Reading a Binder for a PRD Domain-Containing Protein, One Mutation at a Time

The target is a PRD domain-containing protein from Bacillota, and the binder is a small designed protein of 76 residues.

Target sequence: MTHWAYNYQKRRSCYRLSLNYALGEKSDSKDGMKYAKMIGSIVNLVRYTLNMKMDQENIHYSRFITHVKFFVERFYADKLLSDQEKMLFEQIAHLYPQAMDVAFKIKDYIKQVHSIVIPNDELTYLAVHIHRLISYQQLK

Starting binder sequence, the first baseline: DSKEEKSLKQLIDQILDADSPSELKKLAKKVKKFAKKIGDHAHEHGDEDGEILINLIPLAFFFVARLVADYSDDDQ

Modelled complex:
Amino acid sequence: MTHWAYNYQKRRSCYRLSLNYALGEKSDSKDGMKYAKMIGSIVNLVRYTLNMKMDQENIHYSRFITHVKFFVERFYADKLLSDQEKMLFEQIAHLYPQAMDVAFKIKDYIKQVHSIVIPNDELTYLAVHIHRLISYQQLK
Amino acid sequence: DSKEEKSLKQLIDQILDADSPSELKKLAKKVKKFAKKIGDHAHEHGDEDGEILINLIPLAFFFVARLVADYSDDDQ
């Protein structure tokens, strides 16, 4: 476990409101708490890496959290996407290199904390959603 | 840059913004029609316009299928 990720997660408890939204209004079991913690860790990593302000009223932020939630649900259900779309992965890495770099940071975090290597189709999924987040931040 | 590229990017944005299986299934039909139209058009005009669209059509199919599954599972 990286010291940075552990300490950052402890200091940024304000993300709990966004996690409650993503999980529907409640997280009432110990299993729900682990989902919320992982969603929060990924969102914080993305926010910190991209130096983003957290605007919880922003629909683009809300949508991003929802798609991280879907990834986390697949992760704990052992239903991660397989590496079936190798050409699409390469194309997205070429089209959206900044977003894919952030997706690789998420992969590294998950390997360090959970000892699991997420497959490239999940990186494609994350990178596209991260790219949309970057695009909204940079426009206007 | 083409009209088809802009239309496909808009369709992909609609897919990524959608939040119900019924909306996503309608968008899937639009992607299928678009892909058939582009396949017919590329046959007539060669491969120039199709190269940009080659990257985006698979992306549209990937996400519409993924999000239909994600939102359908969450429906329980």

Nothing here was tested at the bench: the structures and the effects on binding are all a model's predictions.

Once D to A at position 17 is in the sequence, affinity will be much lower, according to the model. Position 17 sits on the binder's helix 1. In the baseline, D17 packs against the target's R63 and forms salt bridges with two target arginines, R63 and R132. Alanine is small and uncharged, so it can offer neither arginine a partner, and the model no longer finds a placement for the variant that it trusts. The likely reason for the drop is the lost negative charge. The baseline keeps D17.

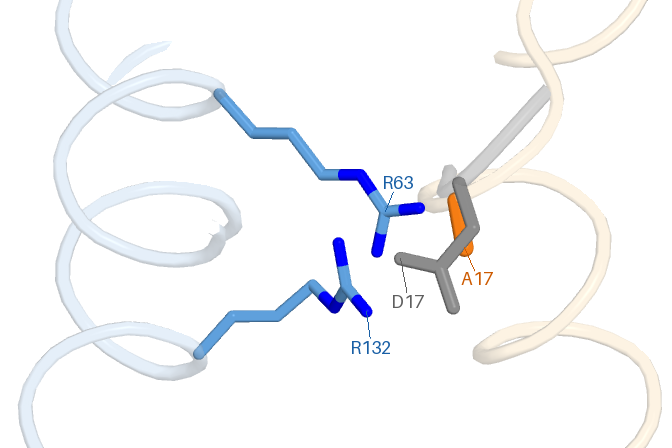
Close-up of D to A at position 17, with the old side chain in gray, the new one in orange and the target's R63 and R132 in blue. The close-ups each come from a single predicted structure, whose polar contacts are dashed; a bond that most other predictions lack is treated as absent in the text.

The next variant carries four mutations, F to Y at position 34, N to T at position 55, R to V at position 66 and D to A at position 74, and its predicted affinity shows a large gain. Position 34 is on helix 2 and the other three are on helix 3. Neither 34 nor 74 has a steady contact with the target before or after. At 55, asparagine packs on the target's Q91 and hydrogen-bonds to it; threonine gives up that bond but packs on both Q91 and L95. At 66, arginine lies close to the target's R74, positive beside positive, while also packing on L81 and Y125. Valine keeps the L81 and Y125 contacts and leaves R74 alone. Elsewhere, the binder's L16 now also packs on the target's H129. Relief of the clash between like charges at 66 is a plausible contributor, but the four mutations came together and none can be given the credit. All four are carried forward into the new baseline.

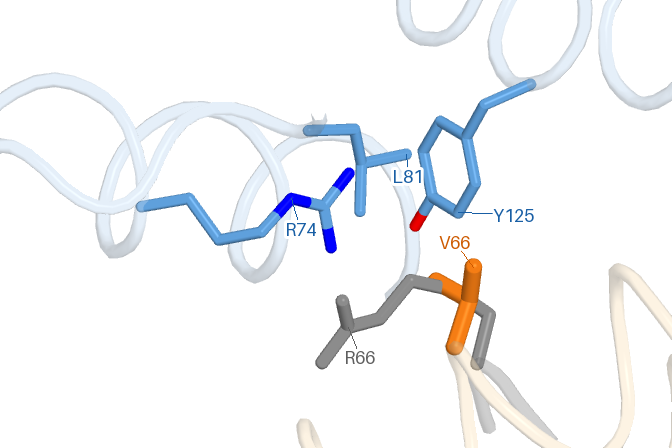
Close-up of R to V at position 66, with the target's R74, L81 and Y125.

With I to V at position 12, binding comes out about equal to the baseline in the prediction. I12 is on helix 1 and has no steady contact with the target, and neither does the valine that replaces it. The two side chains are both greasy and differ only slightly in size, which fits a neutral result. One contact does change at a distance: the binder's L16 no longer packs on the target's H129. That loss by itself does not seem to cost much. The mutation is not kept, and the baseline retains I12.

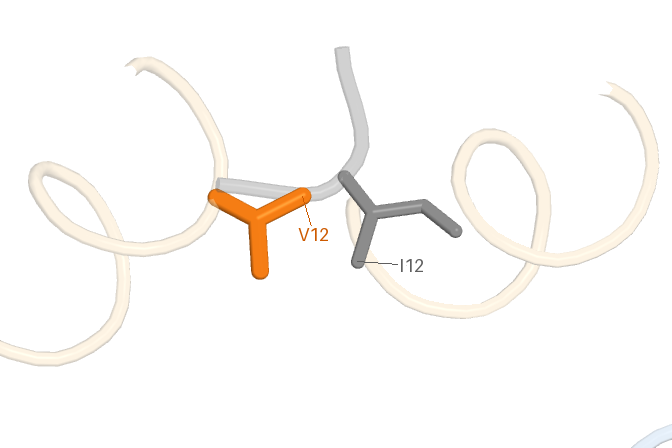
Close-up of I to V at position 12, where no target residue is close enough to be drawn.

Once D to Q at position 19, I to A at position 54, F to M at position 63 and D to S at position 70 are all in the sequence, affinity will be much lower, the model predicts. D19 is in a loop and I54 is on helix 3, and neither has a steady target contact in the baseline. The other two, also on helix 3, do more. F63 packs on the target's Y125, V128 and H129, and D70 packs on F70 and forms a salt bridge with R74. Serine at 70 has no charge to offer R74, which may be part of the trouble, though nothing here separates it from the loss of the aromatic ring at 63. The model gives no dependable placement for this variant, so its new contacts cannot be read. The baseline stands.

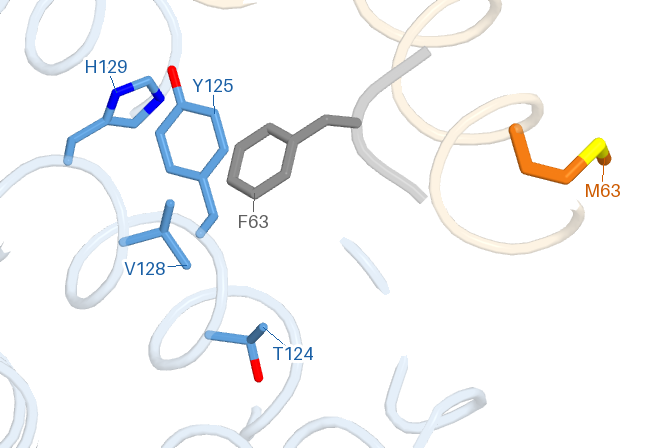
Close-up of F to M at position 63, with the variant laid onto the earlier design's pose and the target's T124, Y125, V128 and H129 shown.

Variant V to L at position 66: a predicted loss of affinity, plain but not drastic. This is the helix 3 position that held arginine in the starting design. V66 packs on the target's L81 and Y125. Leucine keeps both and adds a contact with R74, so a simple tally of contacts would favor it, and the contacts do not explain the loss. One possibility is that the larger greasy side chain is less comfortable beside a charged arginine. The baseline keeps valine.

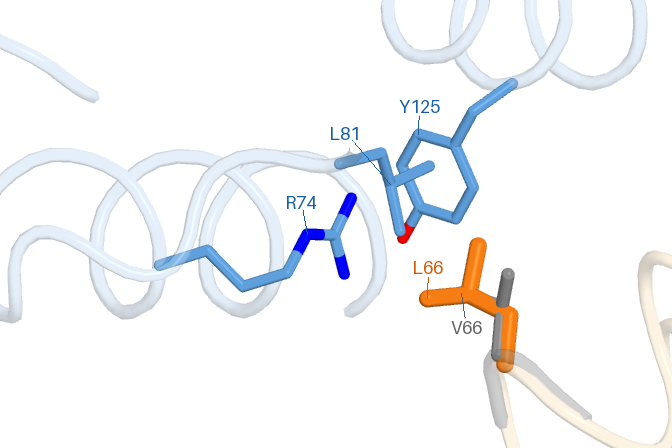
Close-up of V to L at position 66, with the target's R74, L81 and Y125.

With D to W at position 17, binding comes out much weaker than for the baseline, as modelled. Here helix 1 is tested again at the residue that bridges the target's R63 and R132. Tryptophan is as large as alanine is small, yet both variants fare badly and neither gets a trustworthy placement. What the two replacements share is the absence of a negative charge, and that is the likeliest common cause. D17 stays in the baseline.

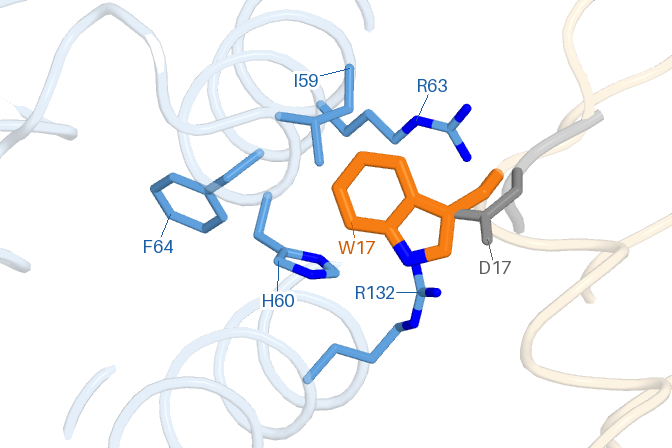
Close-up of D to W at position 17, with the variant laid onto the earlier design's pose and the target's I59, H60, R63, F64 and R132 shown.

Once P to N at position 58 is in the sequence, affinity will be higher, by a plain margin, in the model's estimate. Position 58 is on helix 3, and its own contact hardly changes: proline only grazes the target's L88, and so does asparagine. The difference appears three residues away, where the binder's T55 now hydrogen-bonds to the target's Q91. That extra polar contact may account for some of the gain. The mutation is carried forward, so the baseline now has N58 in addition to the four earlier changes.

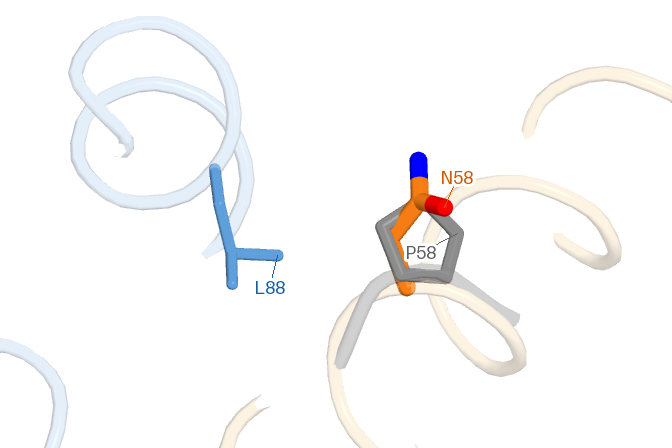
Close-up of P to N at position 58, with the target's L88.

The variant with K to V at position 9, L to D at position 16, I to F at position 52 and Y to M at position 71 has a large predicted loss of affinity. K9, on helix 1, has no steady target contact. L16, also on helix 1, packs on the target's H129 and R132, and its backbone hydrogen-bonds to H67. On helix 3, I52 packs on L95 and Y71 packs on F70. Aspartate at 16 puts a short charged group where a greasy side chain was packing, which may hurt. Still, three other positions changed with it, and the model offers no reliable placement from which to judge them. None of the four is kept.

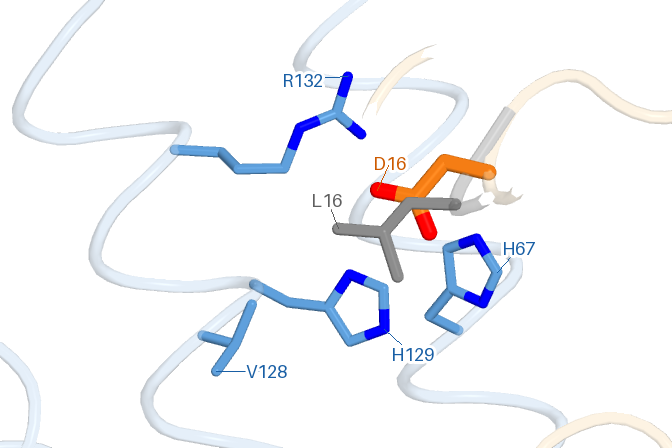
Close-up of L to D at position 16, with the variant laid onto the earlier design's pose and the target's H67, V128, H129 and R132 shown.

With I to M at position 52, binding comes out about equal to the baseline, again as a prediction. On helix 3, I52 packs on the target's L95, and methionine does the same. Both side chains are greasy and of similar bulk, so it is reasonable that L95 accepts either. The mutation is not adopted, and I52 remains.

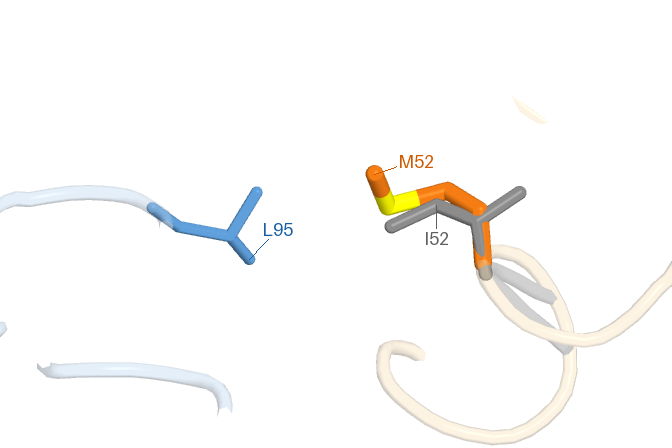
Close-up of I to M at position 52, with the old binder laid onto the new pose and the target's L95 shown.

Once F to Y at position 62 is in the sequence, affinity will be lower, the model predicts, by a plain margin. F62, on helix 3, packs on the target's L81, L88, D121, T124 and Y125. Tyrosine still packs on L88, D121 and T124, picks up E85, and its side chain hydrogen-bonds to the backbone of D121. In exchange, it loses L81 and Y125. The added hydroxyl is polar, and the bond it gains probably does not repay the greasy and aromatic contacts given up. The baseline keeps phenylalanine.

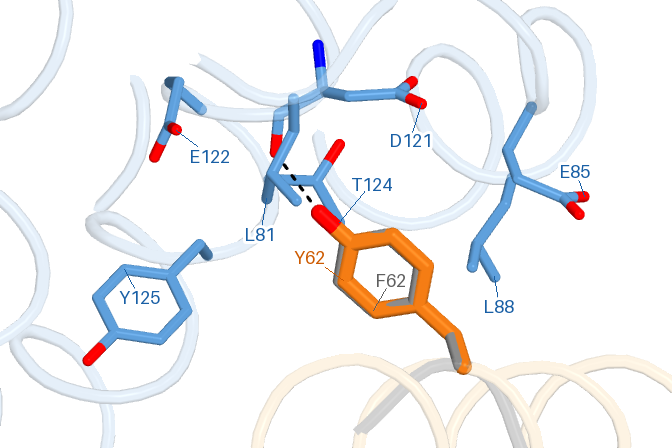
Close-up of F to Y at position 62, with the target's L81, E85, L88, D121, E122, T124 and Y125.

The variant with D to S at position 13, L to E at position 16, L to F at position 67 and D to E at position 73 has a large predicted loss of affinity. D13, on helix 1, forms a salt bridge with the target's R132, which serine cannot do. L16 again trades its greasy side chain for an acid. On helix 3, L67 packs on the target's H67, and D73 forms a salt bridge with K79, where glutamate would at least keep the charge. Losing the charge at 13 is one possible cause among several. The model is not sure how this variant would sit, and the combination cannot be taken apart. The baseline is unchanged.

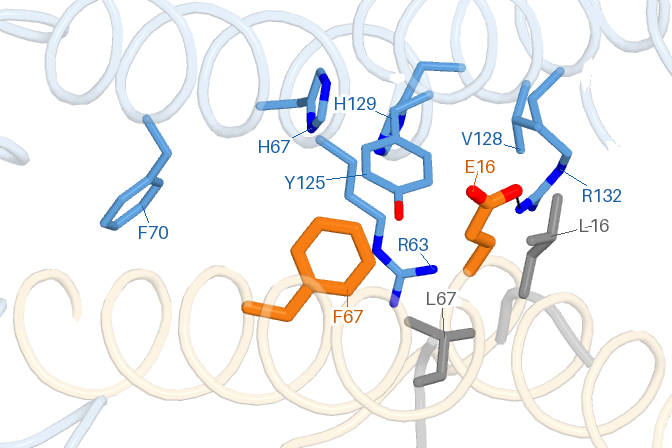
Close-up of L to E at position 16 and L to F at position 67, with the target's R63, H67, F70, Y125, V128, H129 and R132.

With D to N at position 17, L to E at position 56, F to Y at position 63 and L to Y at position 67, binding comes out much weaker than for the baseline in the prediction. Asparagine is close to aspartate in size but has no charge for the target's R63 and R132. Given how alanine and tryptophan fared alone at 17, this mutation could well account for much of the loss. The other three are on helix 3: L56 has no steady target contact, F63 packs on Y125, V128 and H129, and L67 packs on H67. Their separate effects stay hidden, and no trusted placement emerges. None is carried forward.

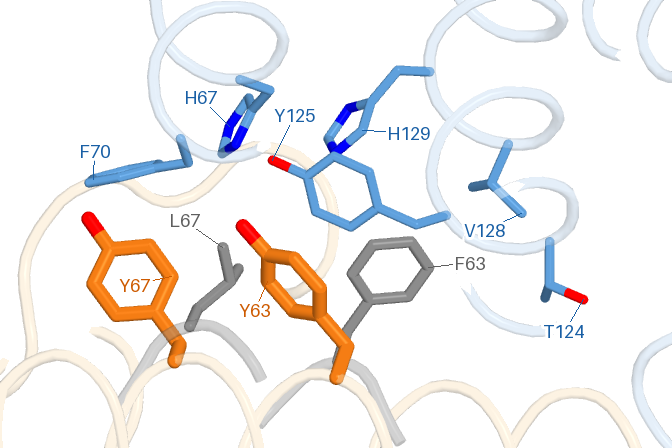
Close-up of F to Y at position 63 and L to Y at position 67, with the variant laid onto the earlier design's pose and the target's H67, F70, T124, Y125, V128 and H129 shown.

Once I to A at position 38 is in the sequence, affinity will be essentially unchanged, the model expects. I38 is on helix 2 and has no steady contact with the target, and alanine has none either. With nothing at the interface to lose, trimming the side chain appears to matter little for binding. The baseline keeps I38.

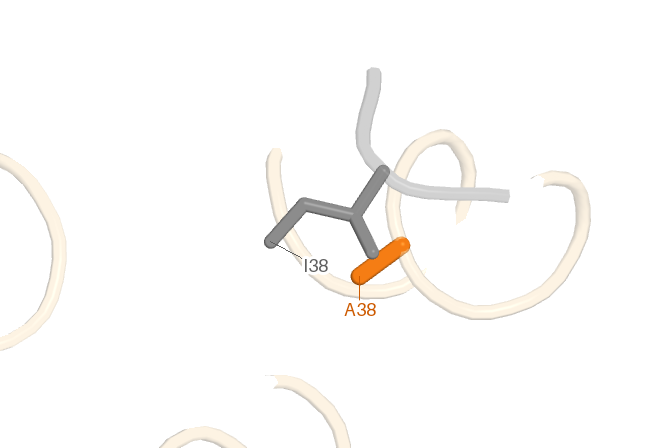
Close-up of I to A at position 38, where no target residue is close enough to be drawn.

The variant with L to E at position 16, V to I at position 66, L to V at position 67 and A to S at position 74 has a large predicted loss of affinity. The mutations at 66 and 67 swap one greasy side chain for another, at places that touch L81 and Y125 (from 66) and H67 (from 67) on the target. A74 only brushes the target's F70. The sharpest change in character is at 16, where a charged side chain replaces the leucine that packs on H129 and R132, so that is a reasonable suspect, though not an isolated one. The model has no confidence in any placement, and all four mutations are dropped.

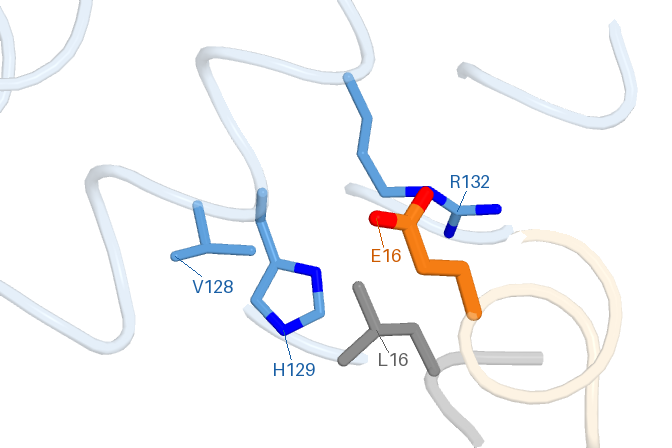
Close-up of L to E at position 16, with the variant laid onto the earlier design's pose and the target's V128, H129 and R132 shown.

With L to N at position 56, L to I at position 59, F to L at position 63 and V to L at position 66, binding comes out much weaker than for the baseline, as computed. All four are on helix 3. L59 packs on the target's L88, I92 and V128, F63 on Y125, V128 and H129, and V66 on L81 and Y125, while L56 has no steady target contact. Leucine at 66 was already predicted to weaken binding on its own, so it may contribute here, but the drop is now larger and the rest cannot be assigned. The placement is again not dependable. The baseline stays as it was.

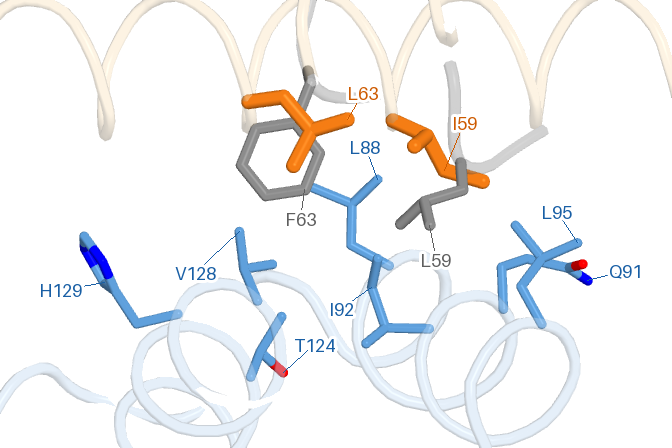
Close-up of L to I at position 59 and F to L at position 63, with the target's L88, Q91, I92, L95, T124, V128 and H129.

Once D to N at position 73 is in the sequence, affinity will be about the same, the model predicts. D73, near the end of helix 3, forms a salt bridge with the target's K79. Asparagine has no charge and only grazes that lysine. A salt bridge disappears at almost no predicted cost, so this one probably adds little, in contrast to the pair made by D17. The mutation is not kept.

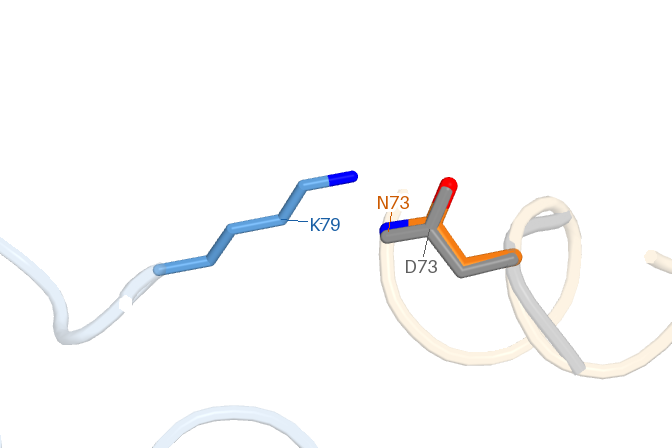
Close-up of D to N at position 73, with the target's K79.

The variant with L to D at position 16, F to M at position 62, F to N at position 63 and L to I at position 67 has a large predicted loss of affinity. Two neighboring phenylalanines on helix 3 go at once. F62 packs on the target's L81, L88, D121, T124 and Y125, and F63 on Y125, V128 and H129. Asparagine at 63 is polar where the target offers mostly greasy and aromatic surface, and aspartate at 16 is charged, so poorer packing is a likely theme. Which mutation matters most cannot be said, and the model settles on no convincing placement. The baseline is kept.

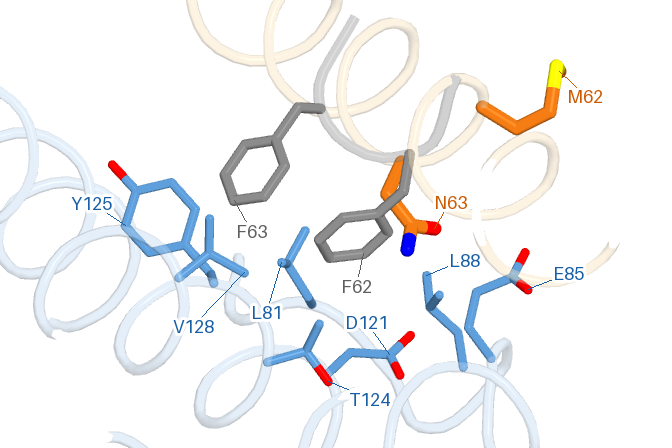
Close-up of F to M at position 62 and F to N at position 63, with the variant laid onto the earlier design's pose and the target's L81, E85, L88, D121, T124, Y125 and V128 shown.

That last baseline is the overall best. It differs from the starting design by Y34, T55, N58, V66 and A74, and its predicted affinity is far higher than the start's.

Final binder sequence: DSKEEKSLKQLIDQILDADSPSELKKLAKKVKKYAKKIGDHAHEHGDEDGEILITLINLAFFFVAVLVADYSDADQ

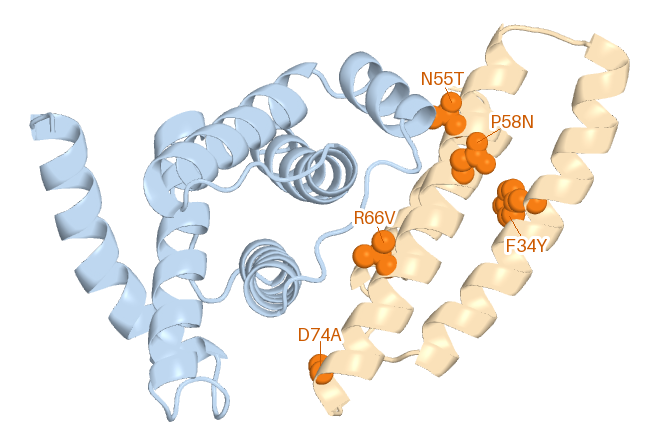
The whole final complex, with the target in pale blue, the binder in pale orange and the side chains that differ from the start as orange spheres.

What does this target want from a binder? The predictions favor an acid on helix 1 facing the target's R63 and R132. Position 17 is the clearest case: alanine and tryptophan each fail alone, and asparagine fails in company. D13, which pairs with R132, and D70, which pairs with R74, look worth keeping for the same reason, but each was changed only alongside other mutations. Not every salt bridge counts equally, since D73 can become asparagine with little predicted effect.

Helix 3 should present a greasy, aromatic face. Phenylalanine is favored over tyrosine at 62. At 63, every replacement for phenylalanine came in a losing group, so keeping it is prudent rather than proven. The same caution covers L59, L67 and Y71, and also L16 on helix 1, where acids appeared only in losing groups. Position 52 needs a greasy side chain that reaches L95, and isoleucine and methionine serve equally well.

At 66, valine is favored over leucine, and it also belongs to the group that improved on arginine. At 55, threonine can pack on Q91 and hydrogen-bond to it, and at 58 asparagine is favored over proline. Positions 12 and 38, which lack steady target contacts, tolerate small greasy changes.

The things to avoid, then, are a neutral residue at 17, a positive charge close to R74, and polar or charged groups where the binder packs on greasy surface. It also pays to change one contact residue at a time, because a failed group of four says little about which member did the harm.